# Fitting a minibinder to a putative 3-methyladenine DNA glycosylase

The surface covered by this binder was a patchwork of short helices, strands and loops on a putative 3-methyladenine DNA glycosylase. It offered aromatic rings, prolines and a methionine for nonpolar contact, mixed with charged side chains and backbone groups available for hydrogen bonding.

Target sequence: MRLARELLGGTLVRVTPDGHRLSGRVVEVEAYDCPRDPACTAGRFHAARSAEMAIAPGHWLFWFAHGHPLLQVACRQEGVSASVLIRALEPLEGAGKMLDYRPVTRQRDLTSGPAKLVYALGLDPMQISHRPVNSPELHLLAPETPLADDEVTVTARVGIREGRNLPWRFLIRGNGWVSPAQPSMELAAP

Starting minibinder, 65 residues: DDHENKITIRWYKRLVDKYPHEPEAREMLYEYLKGYLAGNDLSDENKKAVEELIRILEEAKAAAQ

Folding the sequences together gives this model.
């Protein structure tokens, strides 16, 4: 929970295999309480490594919701394993390359959702999963100016069945890149 | 929406192409395509293209067993 809020306003930096630098400001996150929360298990790729998540905090994981890849940070906080879902970015660097990966007509649709940002950054779960959050290929930078409490909106999480009343979704108040509540978790019909 | 589904399919296809010996990428693309076909009203051309890709993936899965 504390870690999730601390990520707001930070910068997520992707360096692609062909050397392009892409970045965005983290404007929306969700916290998950491991081990009680199924979303804390490793993503489908490298699922056998999920037990190690509790021992090696600050690593990238992919979770898949209805076929859509979602990016999480797995971490240990105060002796408890936790994860943070990055739900939306405000694009900073490399929007042209992001459009190659995710061709949309409006730039505001580029990274305004948890699957959207995975596609726009060209993330590769085989390359990224279980790597530390300070890896050259994908890393987080701390915000230059900490957000004040009145700059952060706290809500319930989106699209979950259990813990629906927990205030574990954090977003930058009034930011236009925050995901729409429903389209960010688009359900492909099973 | 059909445009969003095309973005997702292209993302999976890139993984399958990059990791041809990794069955998880093929399995995830297969599952996604089955849901896409069932949940959408596709043009005859798009439906035929999706069905052909599904058939190719089913043949690859069977050959791996």
């Amino acid at each position: 929970m504390r870690l999730a809020r601390e990520l707001l306003g930070g910068t997520l930096v992707r360096v692609t295999p062909d050397g392009h630098r892409l970045s965005g400001r983290v404007v929306e996150v969700e916290a998950y309480d491991c081990p009680r929360d199924p979303a804390c298990t490793a993503g489908r790729f490298h699922a056998a490594r999920s037990a190690e998540m509790a021992i090696a905090p600050g690593h990238w994981l992919f979770w898949f919701a209805h076929g859509h890849p979602l990016l999480q940070v797995a971490c240990r906080q105060e002796g408890v394993s936790a994860s943070v879902l990055i739900r939306a970015l405000e694009p900073l660097e490399g929007a042209g390359k992001m459009l190659d990966y995710r061709p949309v007509t409006r730039q505001r649709d580029l990274t305004s959702g948890p699957a959207k940002l995975v596609y726009a950054l060209g993330l590769d779960p085989m390359q990224i999963s279980h790597r530390p959050v300070n890896s050259p290929e994908l890393h987080l930078l701390a915000p230059e100016t900490p957000l004040a409490d009145d700059e952060v909106t706290v809500t319930a999480r989106v699209g979950i069945r259990e813990g629906r009343n927990l205030p574990w979704r954090f977003l930058i108040r009034g930011n236009g890149w925050v995901s729409p509540a429903q389209p960010s978790m688009e359900l492909a019909a099973p | 929406d059909d445009h969003e589904n095309k973005i997702t399919i292209r993302w999976y296809k890139r993984l399958v192409d990059k990791y041809p010996h990794e069955p998880e990428a093929r399995e995830m693309l297969y599952e996604y395509l089955k849901g896409y076909l069932a949940g959408n009203d596709l043009s005859d051309e798009n439906k035929k293209a999706v069905e052909e890709l599904i058939r190719i993936l089913e043949e690859a899965k069977a050959a791996a067993q």

All structures and binding effects described here were predicted by computation, and none was measured.

The binder's first helix ran from target P103, past Y119, to D124. The following loop met target M126, and the second helix lay against target R44, F45, F64 and G67. A script chose the mutations, and each was made on the baseline, meaning the best design so far.

## Trial 1: E22W

Binder E22, in the loop after the first helix, rested against target M126. If tested, E22W should come out far behind the baseline, according to the prediction.

The variant could not be placed reliably on the target, so it had no new contacts to interpret. Tryptophan often pairs well with methionine, but this loop may have lacked room for so large a ring. The mutation was dropped.

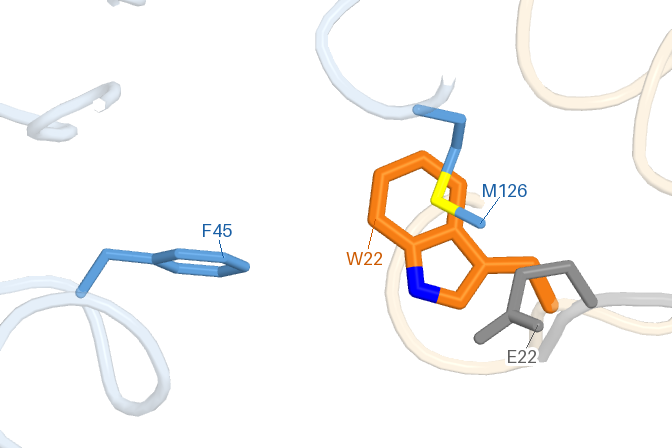
E22W with target F45 and M126, showing the old side chain in gray, the new one in orange and target residues in blue. Only one of the repeated predictions is pictured each time, with dashes for its possible hydrogen bonds; only those that persist from model to model count as bonds in the text.

## Trial 2: K18W

Near the end of the first helix, binder K18 formed a salt bridge with target D124. Frankly, the K18W mutant looked like a large step backward in predicted binding.

No dependable binding arrangement emerged. A rigid, mostly nonpolar ring was plausibly a poor substitute for a flexible, charged chain beside an aspartate. K18 stayed.

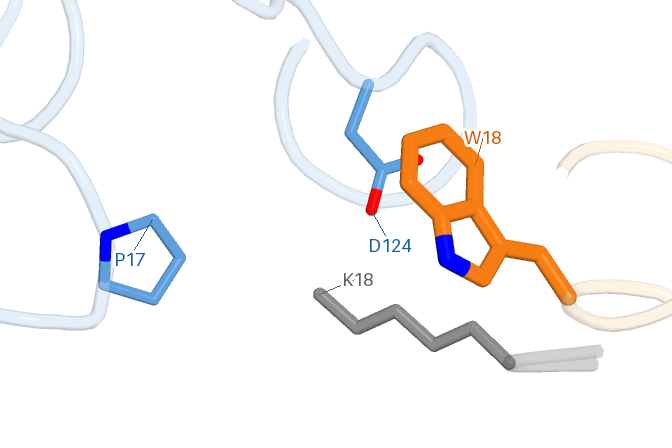
K18W laid onto the earlier design's pose, with target P17 and D124.

## Trial 3: R10L

Binder R10 reached from the first helix to hydrogen bond with the backbone of target D100. The R10L variant, built from the baseline, was predicted to be the weaker binder.

Leucine made no lasting contact with the target. Farther away, binder E24 lost its hold on target F45, and binder M28 parted from target R44. The simplest explanation was that a short hydrocarbon side chain could supply neither arginine's reach nor its hydrogen bond. R10 was retained.

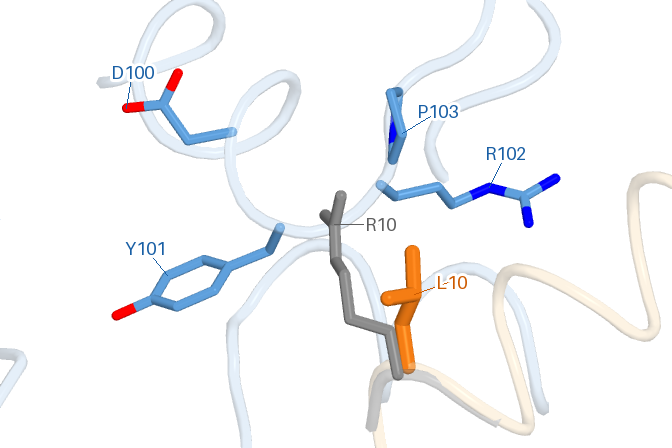
R10L with target D100, Y101, R102 and P103.

## Trial 4: L15P

Binder L15, also in the first helix, lay against target D124 and P125. The note on L15P was brief: it sharply weakened predicted affinity.

The model found no convincing complex. Proline lacks the backbone hydrogen that helps hold a helix together, so it may have distorted the helix as well as removing leucine's contact surface. The baseline was unchanged.

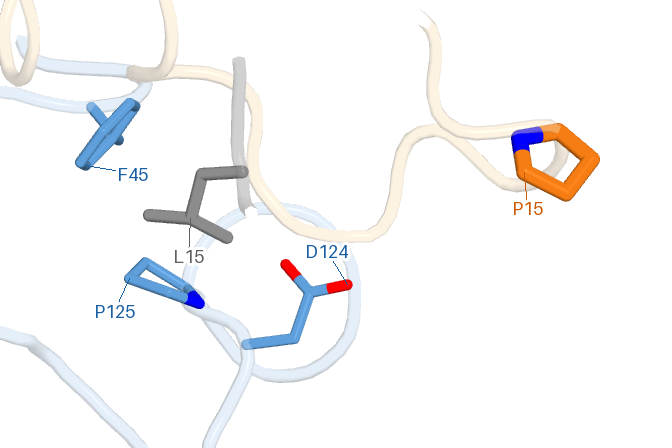
L15P laid onto the earlier design's pose, with target F45, D124 and P125.

## Trial 5: K18Q

K18Q put a neutral amide in place of the binder lysine that paired with target D124. When this variant was assessed, its computed binding was far weaker than the baseline's.

Its position on the target was uncertain. Glutamine is polar and modest in size, so bulk alone could not explain both results at this site. Lysine's charge or reach probably mattered, and it was kept.

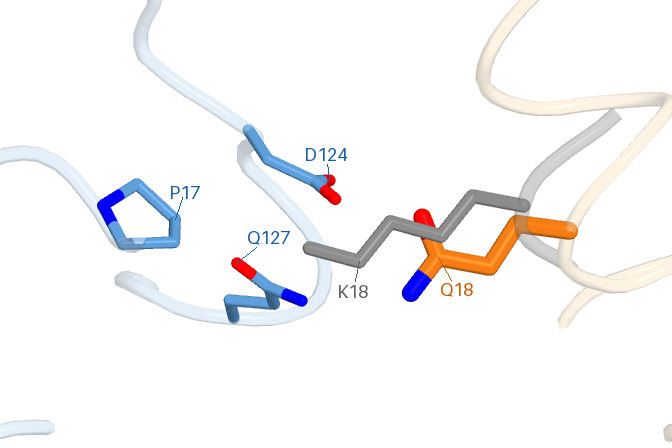
K18Q with target P17, D124 and Q127.

## Trial 6: R14K

Binder R14, in the first helix, leaned on target Y101, and R14K preserved its positive charge. Put to a test, this mutant was expected to fall far behind the baseline.

There was no trustworthy pose to inspect. Arginine's flat guanidinium group can lie against an aromatic ring in a way that lysine's tip cannot, so shape may have counted for more than charge. The mutation was discarded.

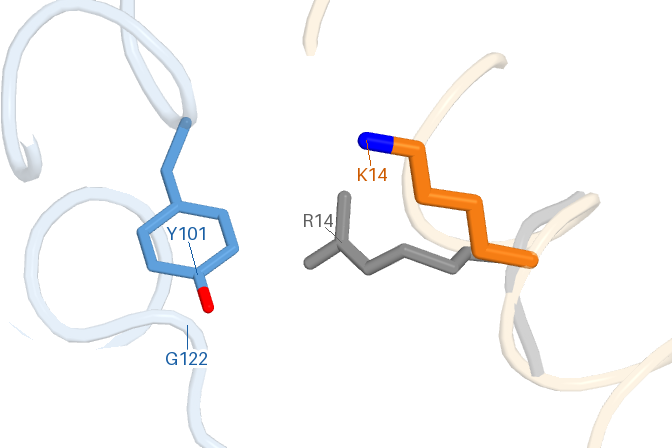
R14K laid onto the earlier design's pose, with target Y101 and G122.

## Trial 7: W11M

Midway along the first helix, binder W11 nestled among target F64, P69, V118, Y119 and P125, and hydrogen bonded to the backbone of L123. Honestly, W11M looked like a wash in the predictions.

Methionine still touched target P69 and Y119, but the binder shifted. Its M28 and L29 gained contact with target M126, and its Y32 with target F64. Meanwhile, binder R14 left target Y101, binder E22 left target M126, and binder E24 lost its hydrogen bond to target F45. The new contacts may have offset the losses, but with no net gain, W11 stayed.

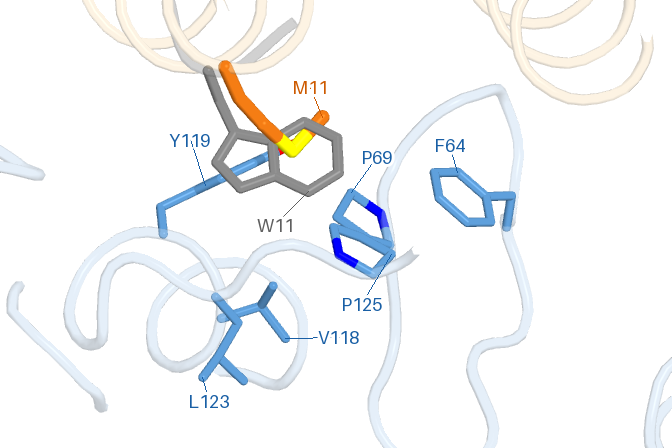
W11M with target F64, P69, V118, Y119, L123 and P125.

## Trial 8: W11L

W11L replaced the same binder tryptophan, amid the nonpolar target residues around P69 and Y119. Made from the baseline, this variant was modelled as the weaker binder of the two.

It settled into no clear pose. Since methionine had been tolerated, nonpolar character alone seemed insufficient. Branched leucine may have been unable either to fill the space like tryptophan or to adapt like methionine. It was not carried forward.

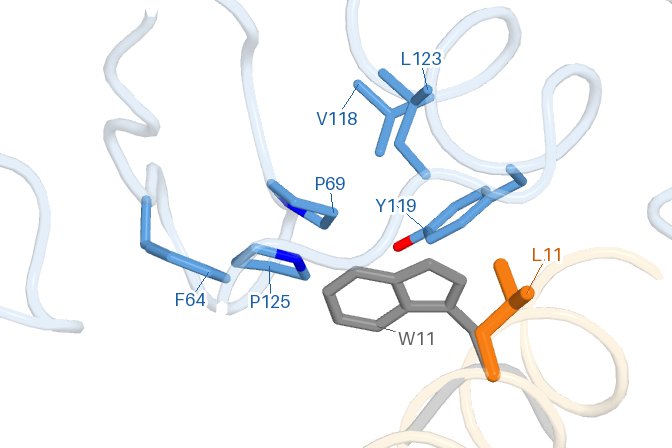
W11L laid onto the earlier design's pose, with target F64, P69, V118, Y119, L123 and P125.

## Trial 9: R10V

R10V removed the binder arginine that bonded to the backbone of target D100. The verdict on this mutation: it lowered predicted affinity.

Valine found no stable partner, although binder Y32 picked up a contact with target H68. As with leucine, the likely cost was the loss of a long hydrogen bond donor. The starting design remained the baseline.

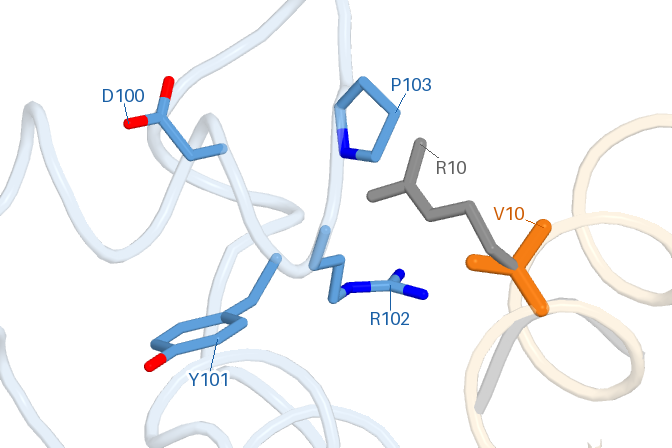
R10V with target D100, Y101, R102 and P103.

## Trial 10: I7W

Early in the first helix, binder I7 was tucked against target R102, P103 and Y119. If I7W were tested, the prediction was that it would trail the baseline by a wide margin.

No well-defined complex came out of the modelling. Isoleucine probably occupied a snug space where tryptophan would crowd its neighbours. I7 was kept.

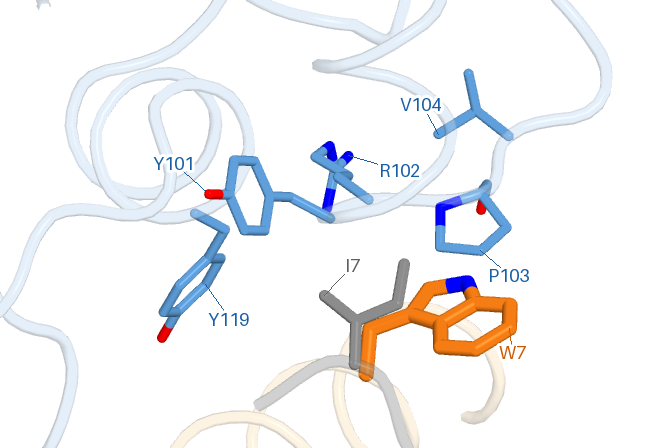
I7W with target Y101, R102, P103, V104 and Y119.

## Trial 11: Y19H

Binder Y19, in the loop just past the first helix, hydrogen bonded to target D124 and touched both D124 and M126. The Y19H mutant looked like a large improvement in predicted binding and became the baseline.

Histidine preserved the same interactions. Elsewhere, binder K18 lost its salt bridge to target D124, while target F45 lost its hydrogen bond from binder E24 and its contact with binder M28. These changes did not explain the gain, though a smaller ring may have fitted more comfortably. They also suggested that K18's value went beyond that particular salt bridge.

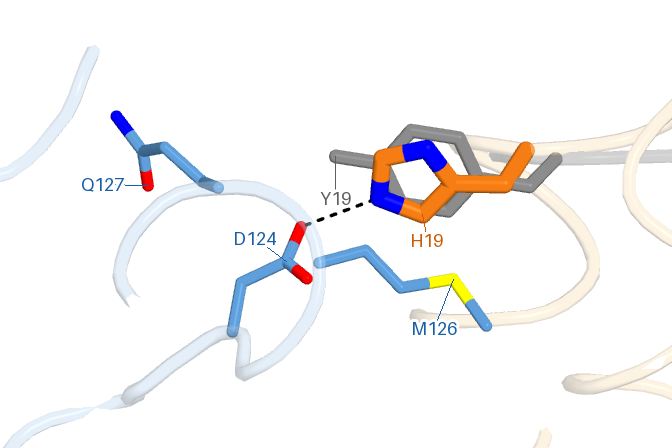
Y19H with target D124, M126 and Q127.

## Trial 12: E31K

Binder E31, in the second helix, had paired with target R44 in the starting design but had no persistent contact in the new baseline. Built on that baseline, E31K was predicted to bind neither more strongly nor more weakly.

Lysine did not engage the target either, which probably explained why reversing the charge mattered so little. The mutation was not adopted.

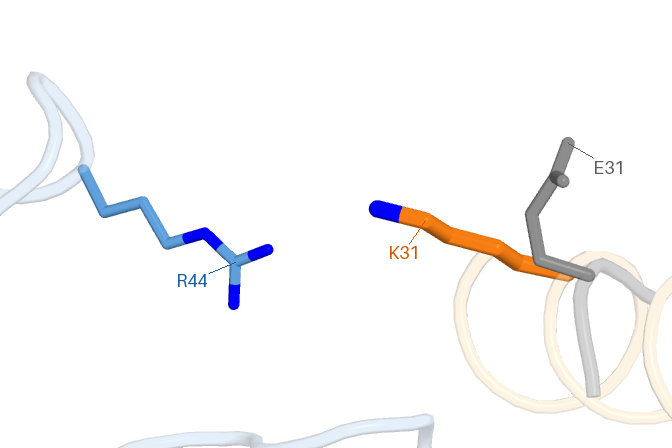
E31K with target R44.

## Trial 13: H3W

At the start of the first helix, binder H3 sat against target P103 and hydrogen bonded to its backbone. As for H3W, it greatly reduced computed affinity.

Tryptophan touched target V104 instead, and binder E31 regained its salt bridge with target R44. Apparently neither made up for losing the hold on P103, so H3 stayed.

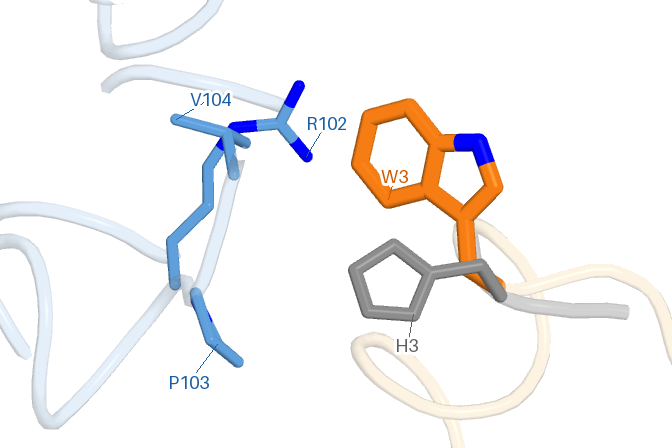
H3W with target R102, P103 and V104.

## Trial 14: L15R

L15R introduced a positive charge where binder L15 met target D124 and P125. The modelled binding of this variant was far weaker than that of the baseline.

Arginine formed a salt bridge with D124 and still touched P125, so the contacts alone did not account for the drop. Stripping water from a charged group may have cost more than the bridge returned. Together with L15P, this pointed to a need for a nonpolar, helix-friendly residue, and leucine remained.

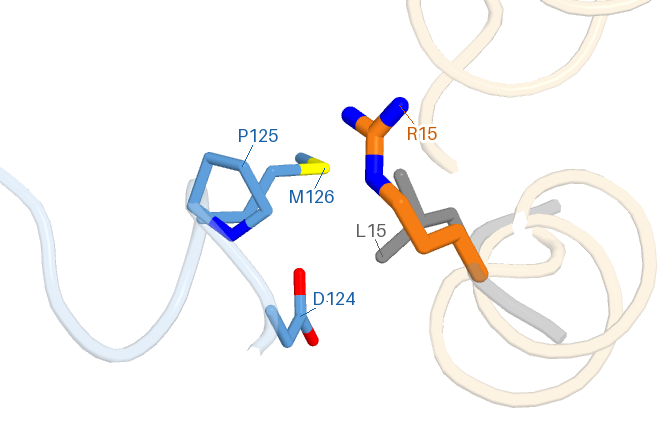
L15R with target D124, P125 and M126.

## Trial 15: T8V

In the baseline's first helix, T8 touched target H68 and Y119 and hydrogen bonded to Y119. If tested, T8V was expected to come out far ahead, and it was carried forward.

Valine kept both neighbours without the hydrogen bond. Binder K18 gained a hydrogen bond to target Q127, and binder M28 and L29 met target M126. Binder I7, R10 and M28 lost contact with target Y119, P103 and F64, respectively. Valine resembles threonine with a methyl in place of the hydroxyl, so it may have suited the neighbouring rings better without crowding them.

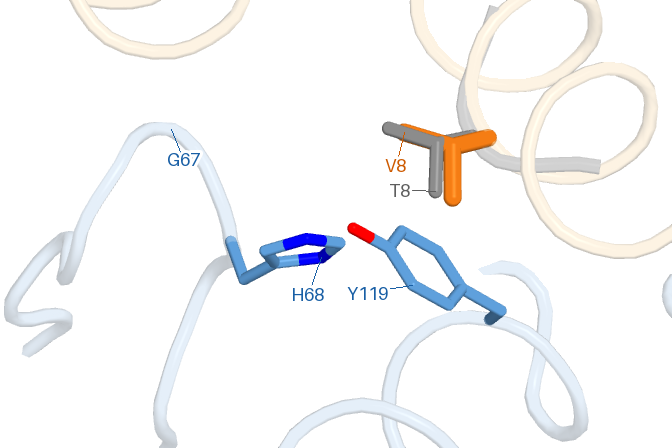
T8V with target G67, H68 and Y119.

## What this target wants from a binder

The best design carried T8V and Y19H. It was predicted to bind far better than the starting design, and its interface was modelled with confidence.

Final sequence: DDHENKIVIRWYKRLVDKHPHEPEAREMLYEYLKGYLAGNDLSDENKKAVEELIRILEEAKAAAQ

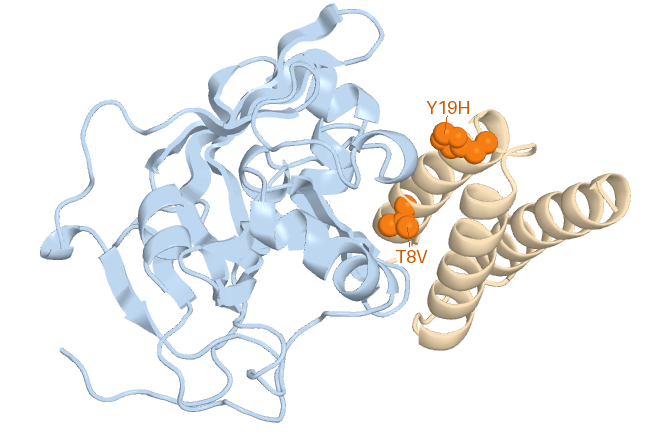
The final complex, with the target in pale blue, the binder in pale orange and the side chains changed by T8V and Y19H as orange spheres.

The predictions favored a first helix with a closely fitted nonpolar face: I7 against target R102 and P103, V8 against target H68 and Y119, and L15 against target D124 and P125. Between them, W11 occupied the patch around target P69, where flexible methionine was tolerated but leucine fell short.

Around that face, they favored specific polar side chains: H3 and R10 for backbone hydrogen bonds to target P103 and D100, arginine at 14 against target Y101, lysine at 18 near target D124 and Q127, and histidine at 19 beside target D124 and M126. In the final model, the binder's second helix also surrounded target M126 with A25, M28, L29 and Y32, while binder E4 paired with target R102 and binder Y36 and N40 engaged the region around target H68. Those binder positions were never varied.

The changes to avoid were tryptophan at binder positions 3, 7, 18 and 22, proline or arginine at 15, short nonpolar residues at 10, and even the mild-looking R14K and K18Q. Overall, the predictions favored small refinements of size and polarity that kept a residue's existing neighbours.